Side-chain preferences of a minibinder against lumazine synthase

A site that mixes nonpolar side chains with charged ones, across both helices and loops, poses a double problem: a binder must cover the greasy surface while leaving nearby charges paired or solvated. The target here, 6,7-dimethyl-8-ribityllumazine synthase 2, presents such a site to an 80-residue minibinder. All structures and binding outcomes described are computed rather than measured.

Target sequence: MDPPAIEHPRFAKPQRVAFVQACWHRDVVEEARIAFMKEAEARHLTHVDVFEVPGSFEIPLHAQILAKTRRYTAIVAAGLVVDGGIYRHEFVADTVIKALMDVQLRTEVPVFSAVLTPQQFHETEVHYDFFRRHFAIKGVEVAEACANTLLGLERLRGQVAAGIA

Starting binder: RRFAGRLELTIEELAVIAMHFYFAHVAGDDGYKPFEDLSEEQRDFFRRIAREFKRKYPEGFESPLDFFAAYRRFFLRAQR

Structure prediction before any mutation:
């Protein structure tokens, strides 16, 4: 006898997700997309368009353009900010995250980030395997956050329309 | 500070971002490599773009999004 499957709530209206993925270290970053797609399908996020950009610094403007089309109810950003030429990437990565936050406030389209900024010392097989697993975990976490936020926004927007909030 | 919330990036950080714009808009992702793996001449090319951008926008930006839009546009004009 198999254990019961988890039944996730369904959306009242169709959801359309834009997944913006950086190509730099694609094999690591793609683990987040693969895990996201699997978890998103279980959560009834079945319409996901993938957009590839060369690097993480192209993500914020790309996300803004997509949000302004009004075709997407959520945007997911996935990328890795690791560049051996700058050994302290916190300020650069922070600008990407802050820019993504700015997109969602300007457009009211939620933006979810799997943009990781580890201190990368060496790209060894051990570190590579660690990041592949970590991105897979982040993909699941982002799918959960995305689905739960969209459900919450449906409820909030329904309350606003009814004059309750 | 008196510039609370303003984005302040070093010349090196700006040069790295310019390199990423280069591979996004000019060279394509074939041949991409980290900034540190570039030749010194190649790194200086991006540093020059970074210095010119900083001279044009000495006050910086309050919005990271506005920064990316302005810097990308600046880079693309520099390539013509």
């Amino acid at each position: 006898m198999d254990p019961p499957a988890i039944e996730h709530p369904r959306f009242a209206k169709p959801q359309r997700v834009a997944f913006v993925q950086a190509c730099w270290h694609r094999d690591v970053v793609e683990e987040a997309r693969i895990a996201f797609m699997k978890e998103a399908e279980a959560r009834h996020l079945t319409h996901v368009d993938v957009f590839e950009v060369p690097g993480s610094f192209e993500i914020p403007l790309h996300a803004q353009i997509l949000a302004k089309t009004r075709r997407y109810t959520a945007i997911v950003a996935a990328g890795l900010v690791v560049d051996g030429g700058i050994y302290r990437h916190e300020f650069v990565a922070d600008t990407v995250i802050k820019a993504l936050m700015d997109v969602q406030l300007r457009t009211e389209v939620p933006v979810f980030s799997a943009v990781l900024t580890p201190q990368q010392f060496h790209e060894t097989e051990v570190h590579y395997d660690f990041f592949r697993r970590h991105f897979a975990i982040k993909g699941v976490e982002v799918a959960e956050a995305c689905a739960n936020t969209l459900l919450g926004l449906e409820r909030l927007r329904g309350q606003v329309a009814a004059g309750i909030a | 500070r008196r510039f609370a919330g303003r984005l302040e990036l070093t010349i090196e950080e700006l040069a790295v971002i310019a390199m990423h714009f280069y591979f996004a808009h000019v060279a394509g992702d074939d041949g991409y490599k980290p900034f540190e793996d570039l030749s010194e001449e190649q790194r200086d090319f991006f540093r020059r773009i970074a210095r010119e951008f900083k001279r044009k926008y000495p006050e910086g930006f309050e919005s990271p999004l506005d920064f990316f839009a302005a810097y990308r546009r600046f880079f693309l004009r520099a390539q013509r």

Each design makes two replacements in the incumbent, the best binder so far. The starting binder, for which no reliable bound arrangement is predicted, is the first incumbent.

Carrying F35N and S63W, the binder forms a predicted interaction that roughly matches the incumbent's. Neither molecule can be placed reliably on the target, so contacts say nothing about these loop replacements, and neither is kept.

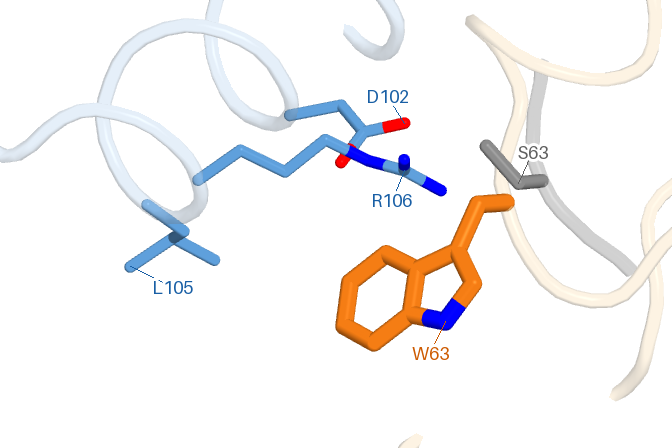
S63W near target Asp102, Leu105 and Arg106, with the old side chain gray, the new one orange and target residues blue. Only one of the repeated predictions is pictured each time, with dashes for its possible hydrogen bonds; a bond that most other predictions lack is treated as absent in the text.

Introducing E36S and P64A increases predicted affinity, and a defined complex emerges. Binder Ser36, in a loop, forms a backbone-to-backbone hydrogen bond with target Gly84 and rests on Gly85. Binder Ala64, in helix 3, lies against target Lys98 and Ala99 and hydrogen bonds through its backbone to Asp102. Proline lacks an amide hydrogen, so alanine may be what permits this bond, although the two effects cannot be separated. Both replacements are carried forward.

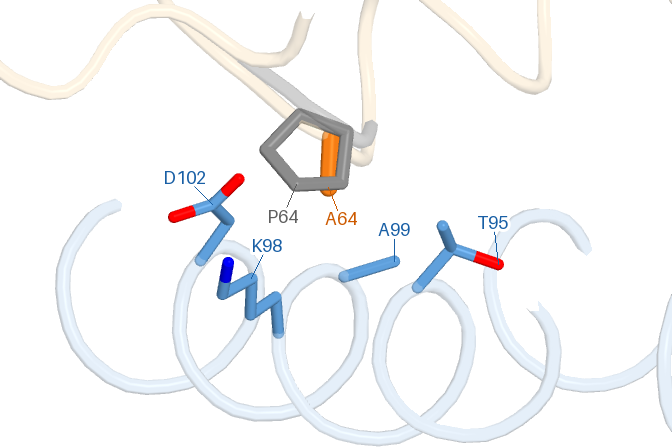
P64A with target Thr95, Lys98, Ala99 and Asp102.

The predicted affinity conferred by L9E and S36P trails that of the incumbent. Binder Leu9, in a loop, touches target Thr95, whereas glutamate finds no steady partner. Binder Pro36 still meets target Gly85 but loses the bond to Gly84. The salt bridge from binder Glu13 to target Arg88 also goes, and new packing on target Phe91 and Val92 apparently fails to compensate.

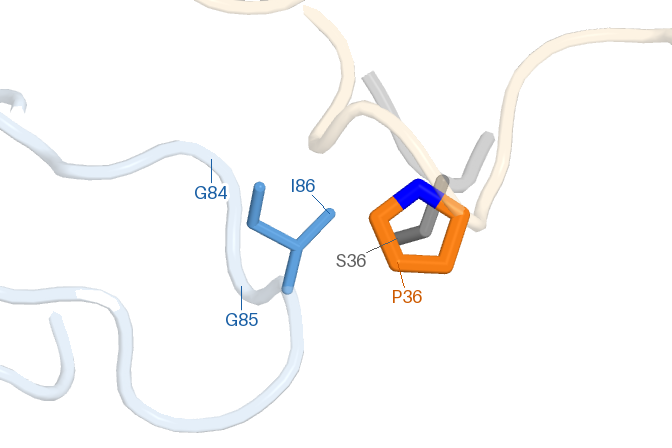
S36P beside target Gly84, Gly85 and Ile86.

For the F21N and F35Y variant, modelled affinity falls relative to the incumbent. Binder Phe21, in helix 1, lies against target Phe57, while asparagine only grazes target Glu58. Binder Tyr35 trades packing and a backbone bond at target Gly84 for contact with Ile86, and binder Arg72 loses its salt bridge to target Glu58. Either replacement could be responsible.

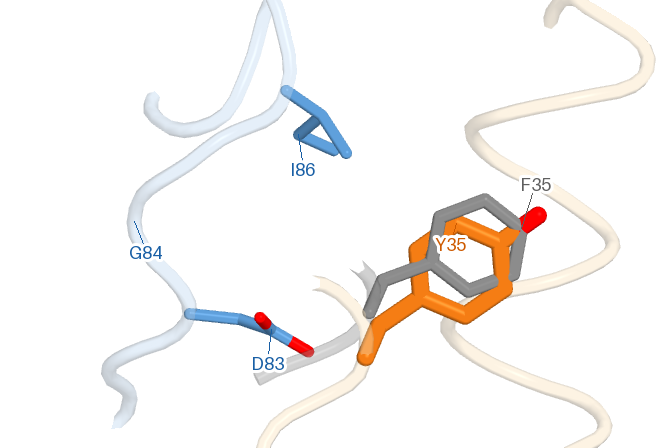
F35Y with target Asp83, Gly84 and Ile86.

Relative to the incumbent, D29Y and L65N make the predicted interaction far weaker, leaving no dependable placement. Binder Leu65, in helix 3, nestles among target Pro60, Ala99, Val103 and their neighbours, a largely nonpolar patch that probably suits asparagine poorly. Tyrosine may also disturb the hydrogen bonds from binder loop residue Asp29 to target Trp24 and the His25 backbone.

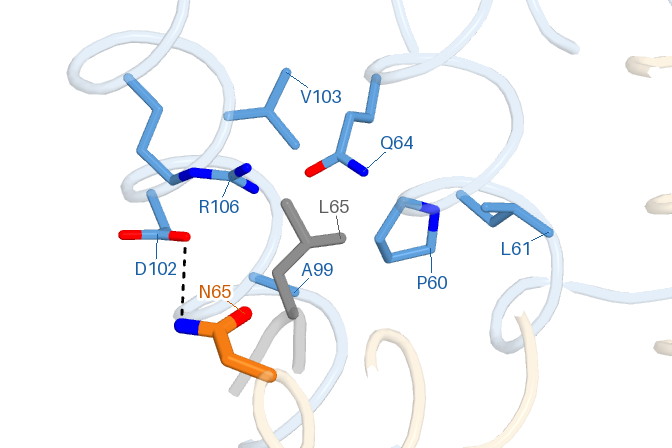
L65N among target Pro60, Gln64, Ala99, Asp102, Val103 and Arg106.

Carrying A24V and P34T, the binder is predicted to bind more weakly than the incumbent, and its position becomes uncertain. Binder Ala24, in helix 1, fits against target Pro54 and Glu58, where branched valine may lack room. Binder Pro34 touches target Gly84, and threonine may loosen its loop.

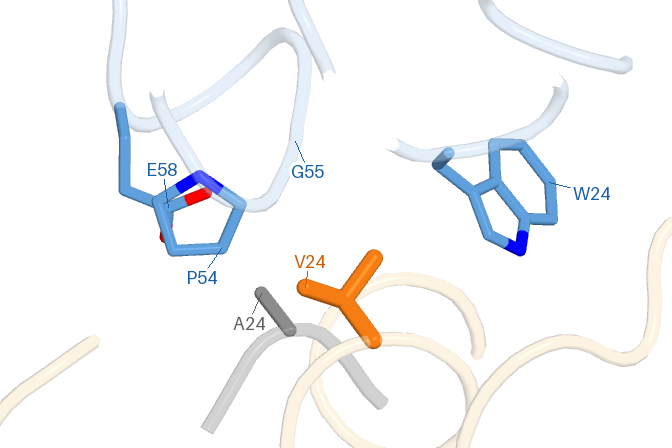
A24V with target Trp24, Pro54, Gly55 and Glu58.

Introducing E13I and L65F sharply decreases predicted affinity, and no trustworthy complex results. Isoleucine cannot reproduce the salt bridge from binder Glu13, in helix 1, to target Arg88. Phenylalanine keeps binder position 65 nonpolar but may be too bulky for the space leucine fills.

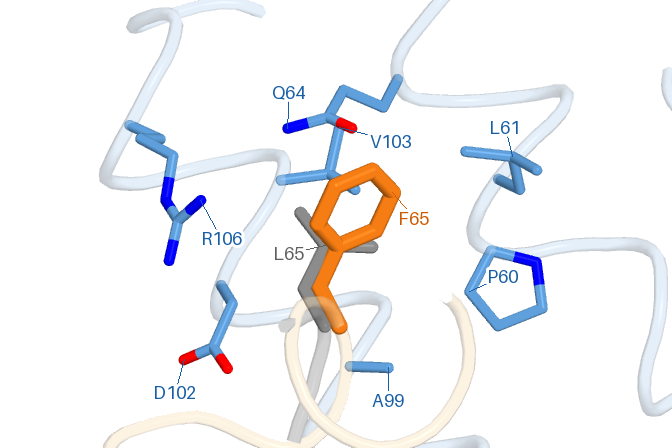
L65F laid onto the incumbent's pose, among target Pro60, Ala99, Asp102 and Val103.

The computed affinity conferred by S63Q and R72N trails the incumbent's by a wide margin, with the binding mode unresolved. Binder Ser63 hydrogen bonds to target Asp102 and Arg106, a geometry that longer glutamine may overshoot. Binder Arg72, in helix 3, pairs with target Glu58 and leans on Leu61; short, neutral asparagine is unlikely to do both.

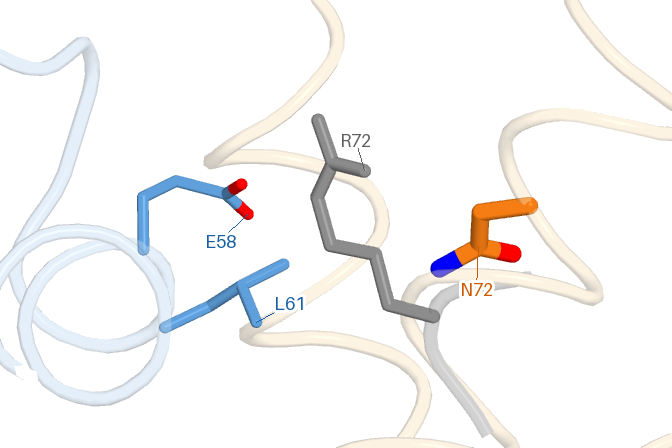
R72N laid onto the incumbent's pose, beside target Glu58 and Leu61.

For the D29T and R72E variant, predicted affinity falls below the incumbent's. Binder Thr29 still touches target Trp24 but lacks aspartate's hydrogen bonds. Binder Glu72 puts a negative charge near target Glu58, plausibly turning attraction into repulsion.

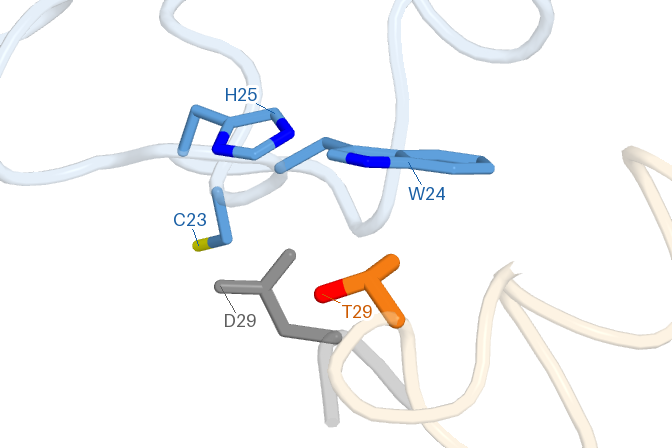
D29T with target Cys23, Trp24 and His25.

Relative to the incumbent, F35Q and S63Y make the modelled interaction much weaker, and the binder cannot be placed with confidence. Glutamine removes the ring from binder position 35, beside target Gly84, while tyrosine is probably too large to copy serine's bonds to target Asp102 and Arg106.

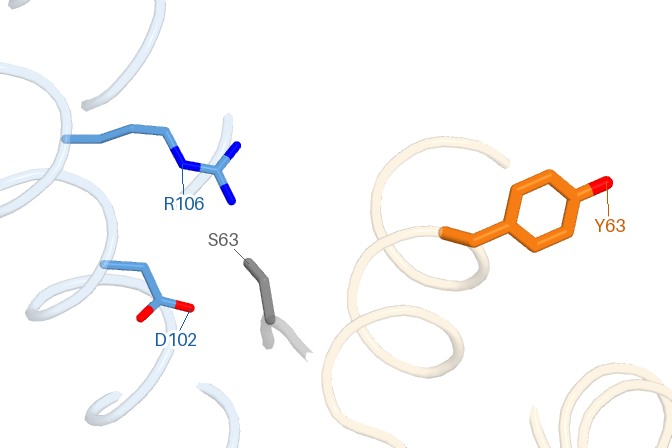
S63Y laid onto the incumbent's pose, near target Asp102 and Arg106.

Carrying E13R and F35Y, the binder forms a weaker predicted interaction than the incumbent, with no well-defined arrangement. Reversing the charge at binder position 13 would set arginine against target Arg88, a likely penalty. The tyrosine, shared with an earlier unfavorable design, may also contribute.

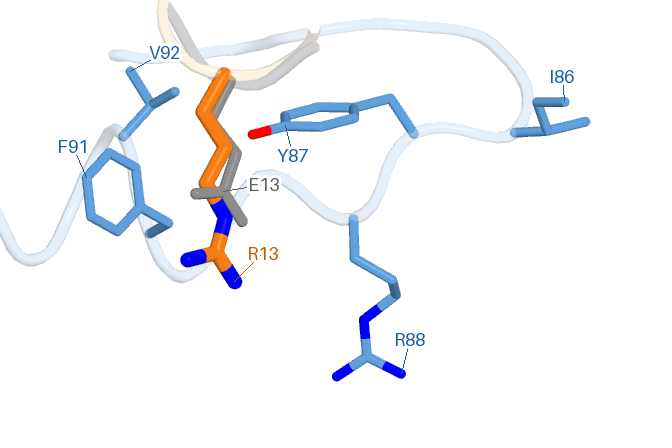
E13R with target Arg88, Phe91 and Val92.

Introducing D29P and F35W increases predicted affinity over the incumbent. Binder Pro29 settles against target Cys23, giving up aspartate's hydrogen bonds. Binder Trp35 leaves target Gly84, covers Ile86 and makes a backbone hydrogen bond to Asp83. These gains seem to outweigh the loss of binder Phe21's contact with target Phe57 and binder Ser36's contacts with target Gly84 and Gly85, which therefore appear dispensable. This design becomes the incumbent.

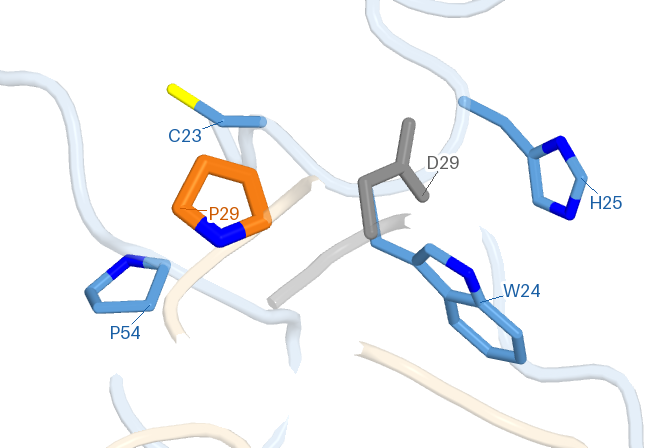
D29P with target Cys23, Trp24, His25 and Pro54.

The expected affinity conferred by L9I and P29L trails that of the new incumbent. Binder residue 9 shifts from target Thr95 to Phe91, binder residue 29 shifts from target Cys23 to Trp24 and Pro54, and binder Leu7 leaves target Thr95. These exchanges do not clearly explain the decline.

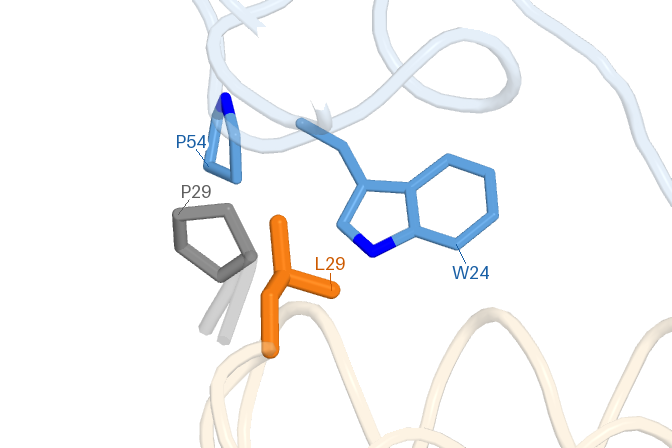
P29L near target Trp24 and Pro54, with the old binder laid onto the new pose.

For the E13Y and A69L variant, computed affinity falls relative to the incumbent. Binder Tyr13 hydrogen bonds to target Thr95 and the Phe91 backbone, and binder Leu69, in helix 3, meets target Leu61, which alanine only brushes. However, the salt bridge to target Arg88 disappears and binder Ala24 parts from target Pro54 and Glu58, losses that may outweigh the added contacts.

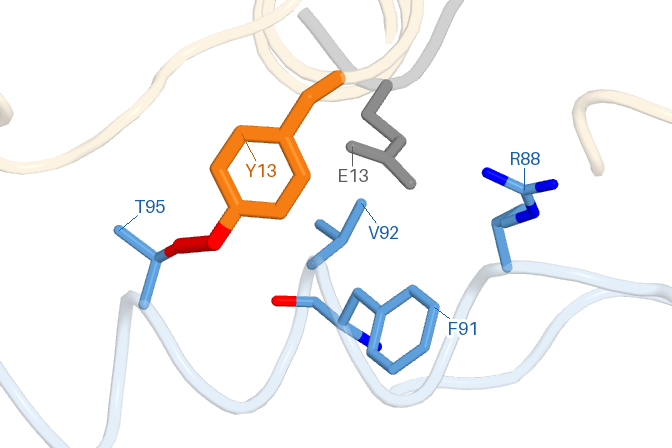
E13Y with target Arg88, Phe91, Val92 and Thr95.

Relative to the incumbent, T10W and F68L make the predicted interaction stronger. Binder loop residue Thr10 scarcely reaches target Arg88, whereas tryptophan's broad ring lies against both Tyr87 and Arg88. In helix 3, binder Leu68 retains target Phe57 and Thr95 and exchanges Val96 and Ala99 for Pro60. Binder Phe67 takes over from Leu7 and Leu9 at target Thr95, and the backbone of binder Glu8 bonds to target Arg88. Neither replacement can be credited alone, and both are kept.

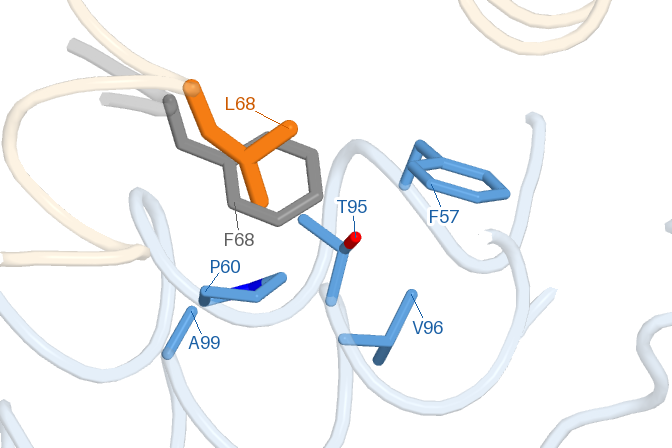
F68L among target Phe57, Pro60, Thr95, Val96 and Ala99.

Carrying H25K and W35T, the binder forms a far weaker predicted interaction than the incumbent. Binder His25, in helix 1, hydrogen bonds to target Glu58, but lysine makes no lasting contact despite its complementary charge. Binder Thr35 gives up target Ile86 and only skims Asp83 and Gly84, while binder His20 loses its bond to target Asp83. A new salt bridge from binder Asp30 to target Arg26 appears insufficient to offset this.

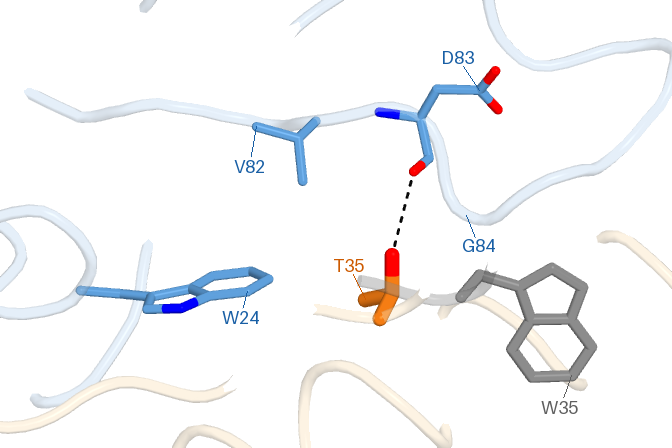
W35T near target Trp24, Val82, Asp83 and Gly84, with the old binder laid onto the new pose.

The best design overall carries T10W, D29P, F35W, E36S, P64A and F68L. It is predicted to bind far better than the start, through a confidently modelled interface.

Its sequence: RRFAGRLELWIEELAVIAMHFYFAHVAGPDGYKPWSDLSEEQRDFFRRIAREFKRKYPEGFESALDFLAAYRRFFLRAQR

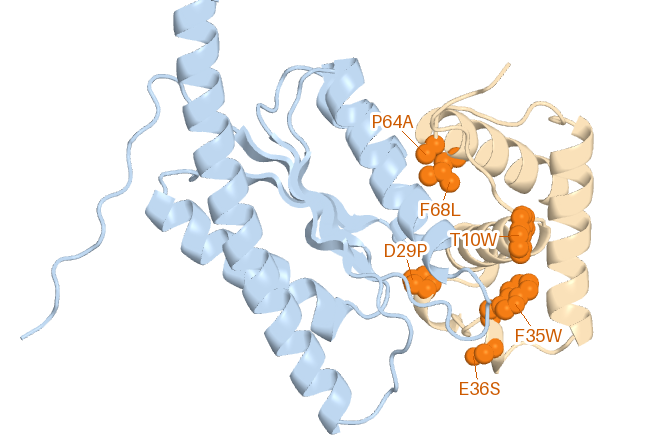
The whole final complex, with the target pale blue, the binder pale orange and side chains that differ from the start as orange spheres.

Because the replacements come in pairs, preferences at single positions remain inferences. Against the target's helices, the predictions favor aliphatic side chains: binder Ala64, Leu65 and Leu68 over target Phe57, Pro60, Ala99 and Val103, and small Ala24 beside target Glu58. Against its loops they favor rings, with binder Trp10 on target Tyr87 and Arg88, Trp35 on target Ile86, and Pro29 on target Cys23.

They also favor matched polar partners: binder Glu13 for target Arg88, binder His25 and Arg72 for target Glu58, and compact binder Ser63 for target Asp102 and Arg106. In the binder, they disfavor removing or reversing the charges at positions 13 and 72, enlarging residues 24 or 63, placing a polar or aromatic side chain at 65, and exchanging the ring at 35 for a smaller polar group.